Side-chain choices for a minibinder against cytidine deaminase

This site on amniote cytidine deaminase posed a problem of mixed chemistry. A helix and a neighbouring strand presented hydrophobic side chains, bordered by glutamates, lysines and histidines. A 77-residue minibinder had to cover the greasy centre while accommodating that polar rim.

Target sequence: MAQVQYDCSTGNHPNITNSTASPVEHEQIQLLLHVCKEAKKSAYCPYSRFPVGAALLTCDGKIFSGCNVENACYPLGICAERTAIQKAVSEGYVNFRAMAIASNTEEDFIVPCGACRQVMREFNRDWDIYMTKPDGTYIVKTLQELLPLSFGPEDLKKF

Starting binder sequence: GNPYMYFVVKVDIEVEYEGELVPVNYLAIRQNAEDPNRFEVEAADPDGDIYEMEISKDKLRKILAKAEVGNIELILN

Backbone model:
Amino acid sequence: MAQVQYDCSTGNHPNITNSTASPVEHEQIQLLLHVCKEAKKSAYCPYSRFPVGAALLTCDGKIFSGCNVENACYPLGICAERTAIQKAVSEGYVNFRAMAIASNTEEDFIVPCGACRQVMREFNRDWDIYMTKPDGTYIVKTLQELLPLSFGPEDLKKF
Amino acid sequence: GNPYMYFVVKVDIEVEYEGELVPVNYLAIRQNAEDPNRFEVEAADPDGDIYEMEISKDKLRKILAKAEVGNIELILN
Repeated sequence: MAQVQYDCSTGNHPNITNSTASPVEHEQIQLLLHVCKEAKKSAYCPYSRFPVGAALLTCDGKIFSGCNVENACYPLGICAERTAIQKAVSEGYVNFRAMAIASNTEEDFIVPCGACRQVMREFNRDWDIYMTKPDGTYIVKTLQELLPLSFGPEDLKKF
Repeated sequence: GNPYMYFVVKVDIEVEYEGELVPVNYLAIRQNAEDPNRFEVEAADPDGDIYEMEISKDKLRKILAKAEVGNIELILN
């Protein structure tokens, strides 16, 4: 199989881990912030009225957007983060560098829920998650920081 | 083109926006979902300002050629 291993870094060894990923450039961050904010406008959220948008940057330089899609059966709702991931995977992209998330909440930076953190963990421990406010400010954390001691694909190899 | 994702390319050009030339470091390009000859383009300058434009395939081709972007057909078609 000739699928690209996760390597958003300098193109180093397959065992490259958390510290070698190339920085997301300032202009790419601004594009992600813009795209996730625009994606929020498409949210289907009649029950919560809490629209969320996400913009996912692949290691190949593509951006996929997503918005939350709620369901009358609340557990079937899909968050913006998972929507963006599912679009990317369905197009053949599984190597992710960063994601930005936007909401209308002015008081706090929007954070992914625990389920979305676990979905993100499946693909990468080291990708950068930009959690934003409407005023354009943000905090950034790696997925490892958001979900420490997490269970992932490599842990299945131990069994 | 692809209306489901942005093609993101690094460039070093000036682009006309509302009568002014603006420096641009990145273009995020997505085909319009309703018109395959139209493209939604979000351009980022070095300061991180975003300029939104919707342009024709022909104008986008000229911009990408000026920026010496490889594989223009992959983006346009």

All structures and binding changes here came from computation, not measurement.

At the start, binder Tyr6 paired its backbone with target Ile63, while binder Tyr26, Ala28, Ala44 and Ile50 gathered around target Leu31. Each design was compared with the best one so far, called the reference, which was initially the starting binder.

1. Swapping in Y4L was predicted to leave a far weaker binder. The tyrosine, in a binder loop, had only grazed target Phe64, Lys87 and Glu91, and the variant could not be placed reliably. Leucine may have suited that charged neighbourhood poorly, although such light contacts hardly explained so large a loss.

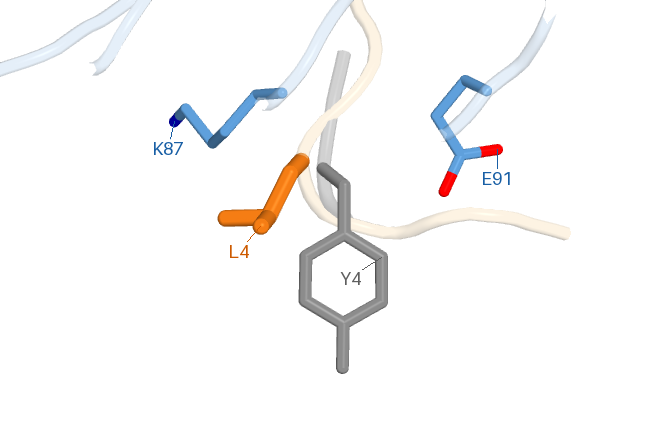
Y4L laid onto the reference pose near target Lys87 and Glu91, with the old side chain gray, the new one orange and target residues blue. Each close-up shows one of several predicted models, with close polar atoms joined by dashes; the discussion ignores those that don't recur across predictions.

2. Versus the reference, the N2L/Y26F variant was probably the weaker binder, by prediction. Binder Asn2 had brushed target Glu91, while Tyr26, on strand 3, had hydrogen-bonded to target Glu25 and lain against Glu25, Glu27, Gln28 and Leu31. Phenylalanine lacks the hydroxyl, a plausible cost, but the new pose was uncertain and neither mutation was tested alone.

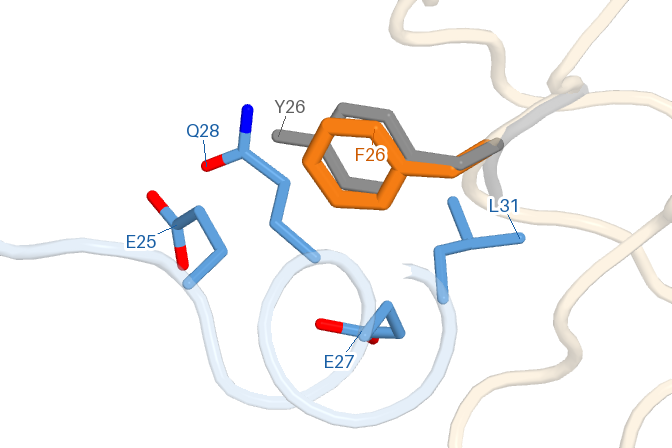
Y26F with target Glu25, Glu27, Gln28 and Leu31.

3. If I50L/E52Y went ahead, the reference was expected to be much the better binder. On binder strand 5, Ile50 had rested on target Gln30, Leu31 and His34, and Glu52 had hydrogen-bonded to His34, close to the like charge of Glu38. No dependable pose emerged. Any relief of repulsion was perhaps outweighed by altered branching or aromatic bulk.

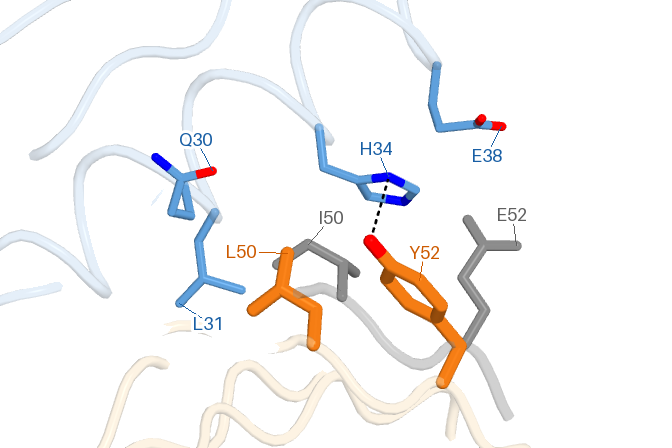
I50L/E52Y with target Gln30, Leu31, His34 and Glu38.

4. Relative to the reference, D45H made a far poorer binder in the model. Asp45, on binder strand 4, had scarcely reached target Glu27, and the variant's placement was unresolved. The contacts did not explain this result.

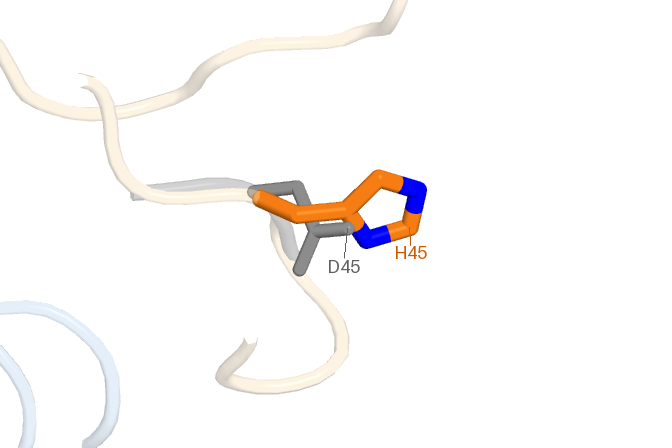
D45H laid onto the reference pose.

5. Following M5H, the binder was predicted to bind far more weakly. Its loop residue Met5 had nestled against target Lys62, Phe64 and Tyr93. A flexible, nonpolar methionine can mould itself to aromatic rings and a lysine's hydrocarbon stem. The stiffer, more polar histidine presumably could not, though there was no trustworthy pose to check.

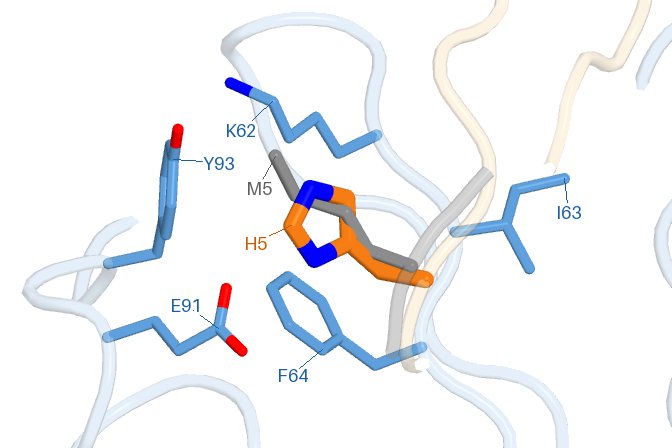
M5H with target Lys62, Ile63, Phe64, Glu91 and Tyr93.

6. Edited by Y6R, the binder was expected to bind much less strongly. Tyr6, on binder strand 1, had covered target Val35 and Ile63 besides making its backbone hydrogen bond. The variant had no clear placement, but trading an aromatic ring for a charge likely suited these hydrophobic partners badly.

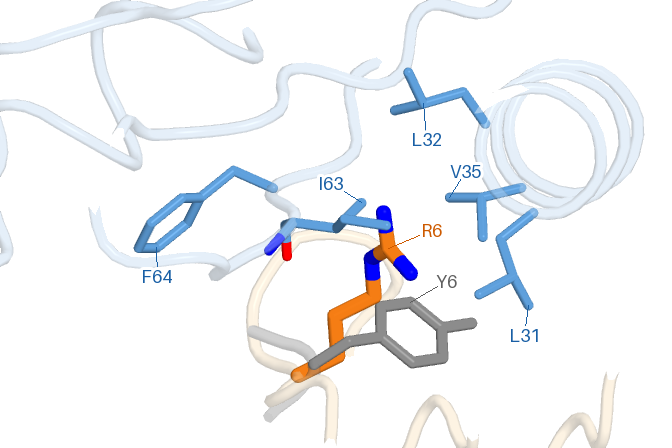
Y6R overlaid on the reference pose, with target Leu31, Leu32, Val35, Ile63 and Phe64.

7. Swapping in K10H/D47N left a far weaker predicted binder. Lys10, on binder strand 1, had formed a salt bridge with target Glu25, whereas binder loop residue Asp47 had just skimmed target His26. Histidine, shorter and mostly neutral, would struggle to keep that bridge. With paired mutations and an uncertain pose, this remained an inference.

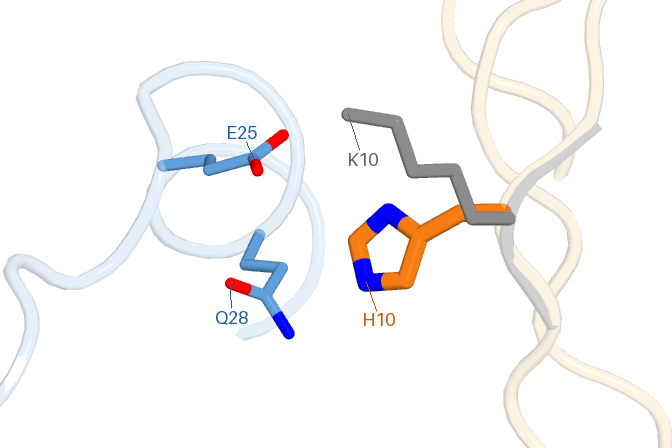
K10H overlaid on the reference pose, with target Glu25 and Gln28.

8. Versus the reference, I50H/E52Y was computed to be much the weaker binder. It gave no reliable pose, but a polar ring had replaced the binder isoleucine that met target Leu31, and the glutamate that bonded to target His34 was gone again. Because design 3 shared E52Y, the tyrosine could have caused both losses, as could the removal of Ile50.

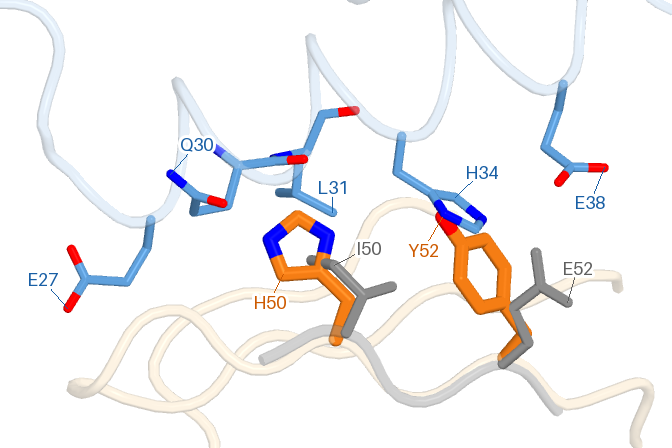
I50H/E52Y laid onto the reference pose, with target Glu27, Gln30, Leu31, His34 and Glu38.

9. If N2Q/K10I went ahead, the reference was predicted to be the better binder by far. Binder Asn2 had made only glancing contact with target Glu91, while isoleucine could not replace Lys10's salt bridge to target Glu25. The new contacts were unknown. Together with design 7, this suggested that the positive charge mattered, without isolating it.

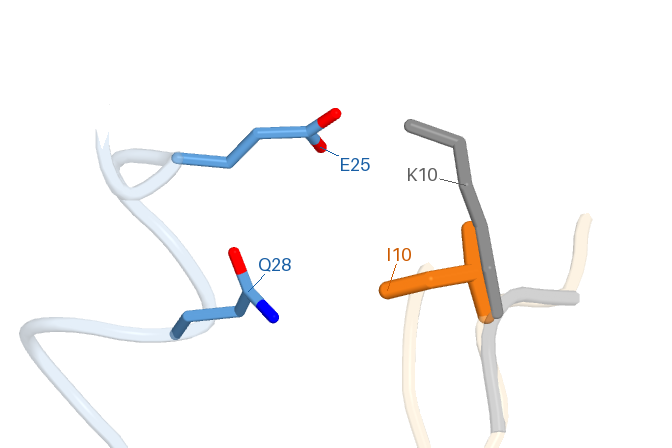
K10I laid onto the reference pose, with target Glu25 and Gln28.

10. Relative to the reference, E42D made a far better binder in the model. This residue on binder strand 4 lay against target His34 both before and after, keeping its charge while losing a methylene. Elsewhere, binder Lys10 gained a backbone hydrogen bond with target Ala2, and binder Tyr26 and Val69 met target Val4 and Ala2, respectively. The shorter acid may have let the sheet sit more comfortably against the helix. This design became the reference.

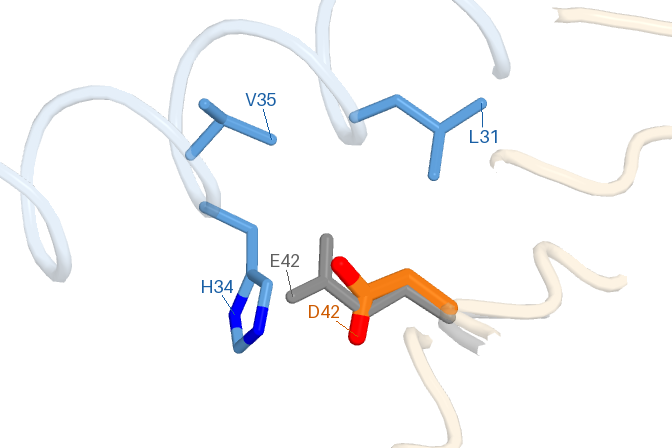
E42D with target Leu31, His34 and Val35.

11. Following D45M/V69A, the binder was expected to bind far more weakly. Binder Met45 grazed target Glu27 as the aspartate had, but Ala69, in a loop, lost valine's contact with target Ala2. The binder also lost Lys10's bond to Ala2, Tyr26's packing against Val4 and Asp47's backbone hydrogen bond to His26. Given design 4, removing Asp45 may have contributed. Neither mutation was kept.

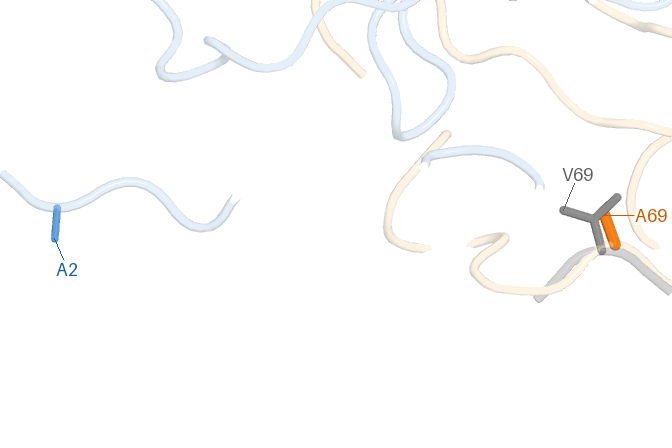
V69A with target Ala2.

12. Edited by F7Y/N25T, the binder was predicted to bind more strongly. On binder strand 1, Tyr7 leaned on target Lys62 as phenylalanine had. On strand 3, Thr25 hydrogen-bonded to target Glu27, where asparagine had merely packed. That bond, or threonine's preference for strands, may have helped, but the credit could not be divided. The contacts with target Ala2 and Val4 disappeared, suggesting they were dispensable. Both mutations entered the reference.

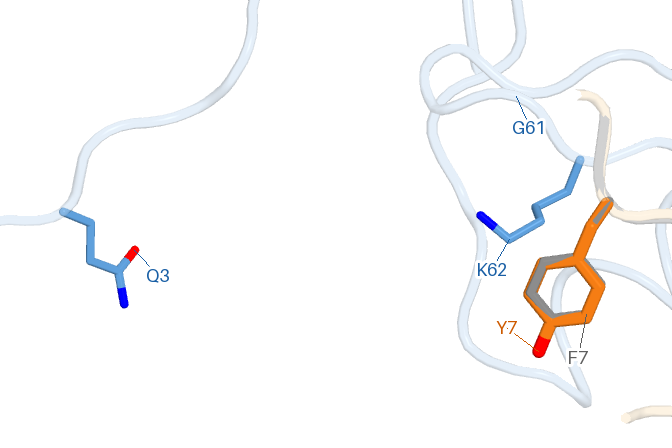
F7Y with target Gln3, Gly61 and Lys62.

13. Swapping in Y4N/V8L left a stronger predicted binder. Binder Asn4 replaced tyrosine's faint contacts with a hydrogen bond to target Glu91. On strand 1, Leu8 kept valine's backbone bond to target Gly61 and its packing against Gly61 and Ile63, and also reached Gln28. Either the polar bond or the longer hydrophobic side chain could have been responsible, and both were carried into the new reference.

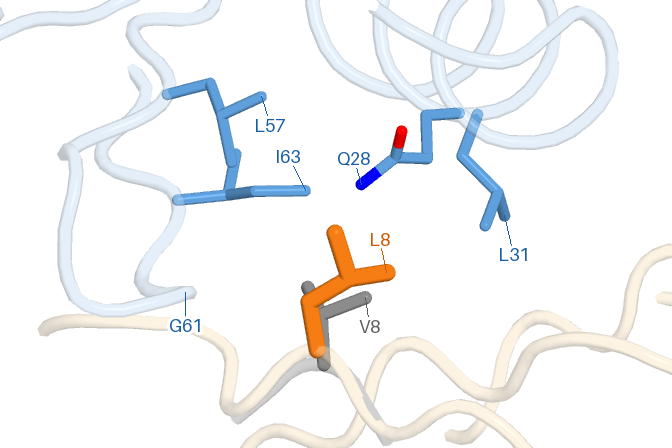
V8L with target Gln28, Leu31, Leu57, Gly61 and Ile63.

14. Versus the reference, the N4H variant was modelled as about an equally good binder. Binder His4 gave up the hydrogen bond to target Glu91 and only brushed Phe64, Lys87 and Glu91. That bond therefore seemed unnecessary. Tyrosine, asparagine and histidine all carry a polar group that leucine lacks, which might have mattered more, although leucine was tried in a different background. The reference kept Asn4.

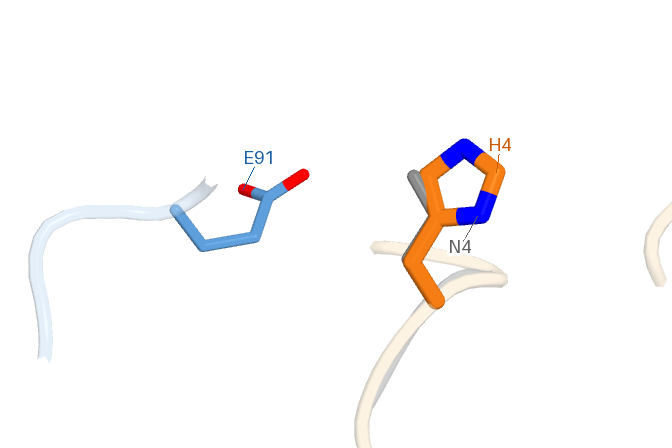
N4H with target Glu91.

15. If N2S/E68G went ahead, the reference was expected to be roughly matched as a binder. In the binder's loops, Ser2 lost asparagine's hydrogen bond to target Glu91, and position 68 had no lasting target contact either way. Meanwhile binder Met5 reached Glu91, and binder Glu52 regained its packing and hydrogen bond with target His34. These shifts may have balanced, or each counted for little. The reference stood.

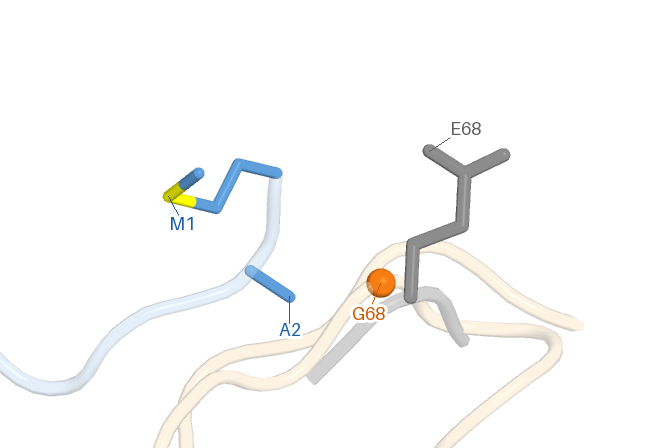
E68G with target Met1 and Ala2.

16. Relative to the reference, Y7D/A43L made an approximately equivalent binder by prediction. Binder Asp7 exchanged aromatic packing against target Lys62 for a salt bridge, plausibly a fair trade, since lysine offers both a greasy stem and a charged tip. Position 43, on binder strand 4, made no consistent contact before or after, and binder Glu52 again picked up target His34. Neither mutation was adopted.

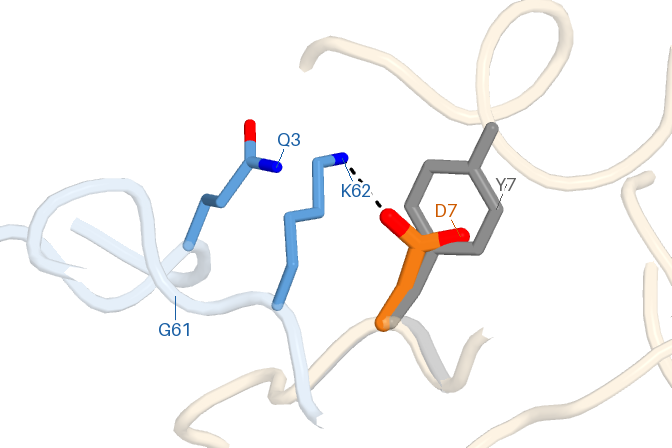
Y7D with target Gln3, Gly61 and Lys62.

The best overall was design 13, carrying Y4N/F7Y/V8L/N25T/E42D. It was predicted to bind far better than the start, with a confidently modelled interface.

Final binder sequence: GNPNMYYLVKVDIEVEYEGELVPVTYLAIRQNAEDPNRFEVDAADPDGDIYEMEISKDKLRKILAKAEVGNIELILN

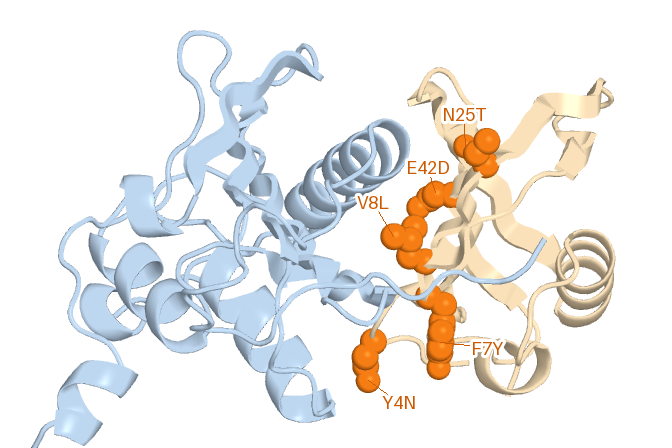
The whole final complex, with the target pale blue, the binder pale orange and side chains that differ from the start as orange spheres.

So what did this target want? The predictions favored a hydrophobic centre, with binder Met5 against target Phe64 and Tyr93, and binder Tyr6 and Leu8 pairing their backbones with target Ile63 and Gly61. Binder Tyr26, Ile50 and the small Ala28 and Ala44 covered target Leu31. At the rim, they favored a short acid at binder position 42, the clearest single gain, which in the final design hydrogen-bonded to target His34. The best design also offered a positive Lys10 and a hydrogen-bonding Tyr26 to target Glu25, and Thr25 to target Glu27. Binder position 4 accepted asparagine or histidine, and position 7 appeared to accept a ring or an acid.

The predictions argued against leucine at binder position 4, histidine at 5 or 45, and arginine at 6. Replacing Lys10, Tyr26 or the Ile50 and Glu52 pair also looked costly, though that evidence came only from combined mutations.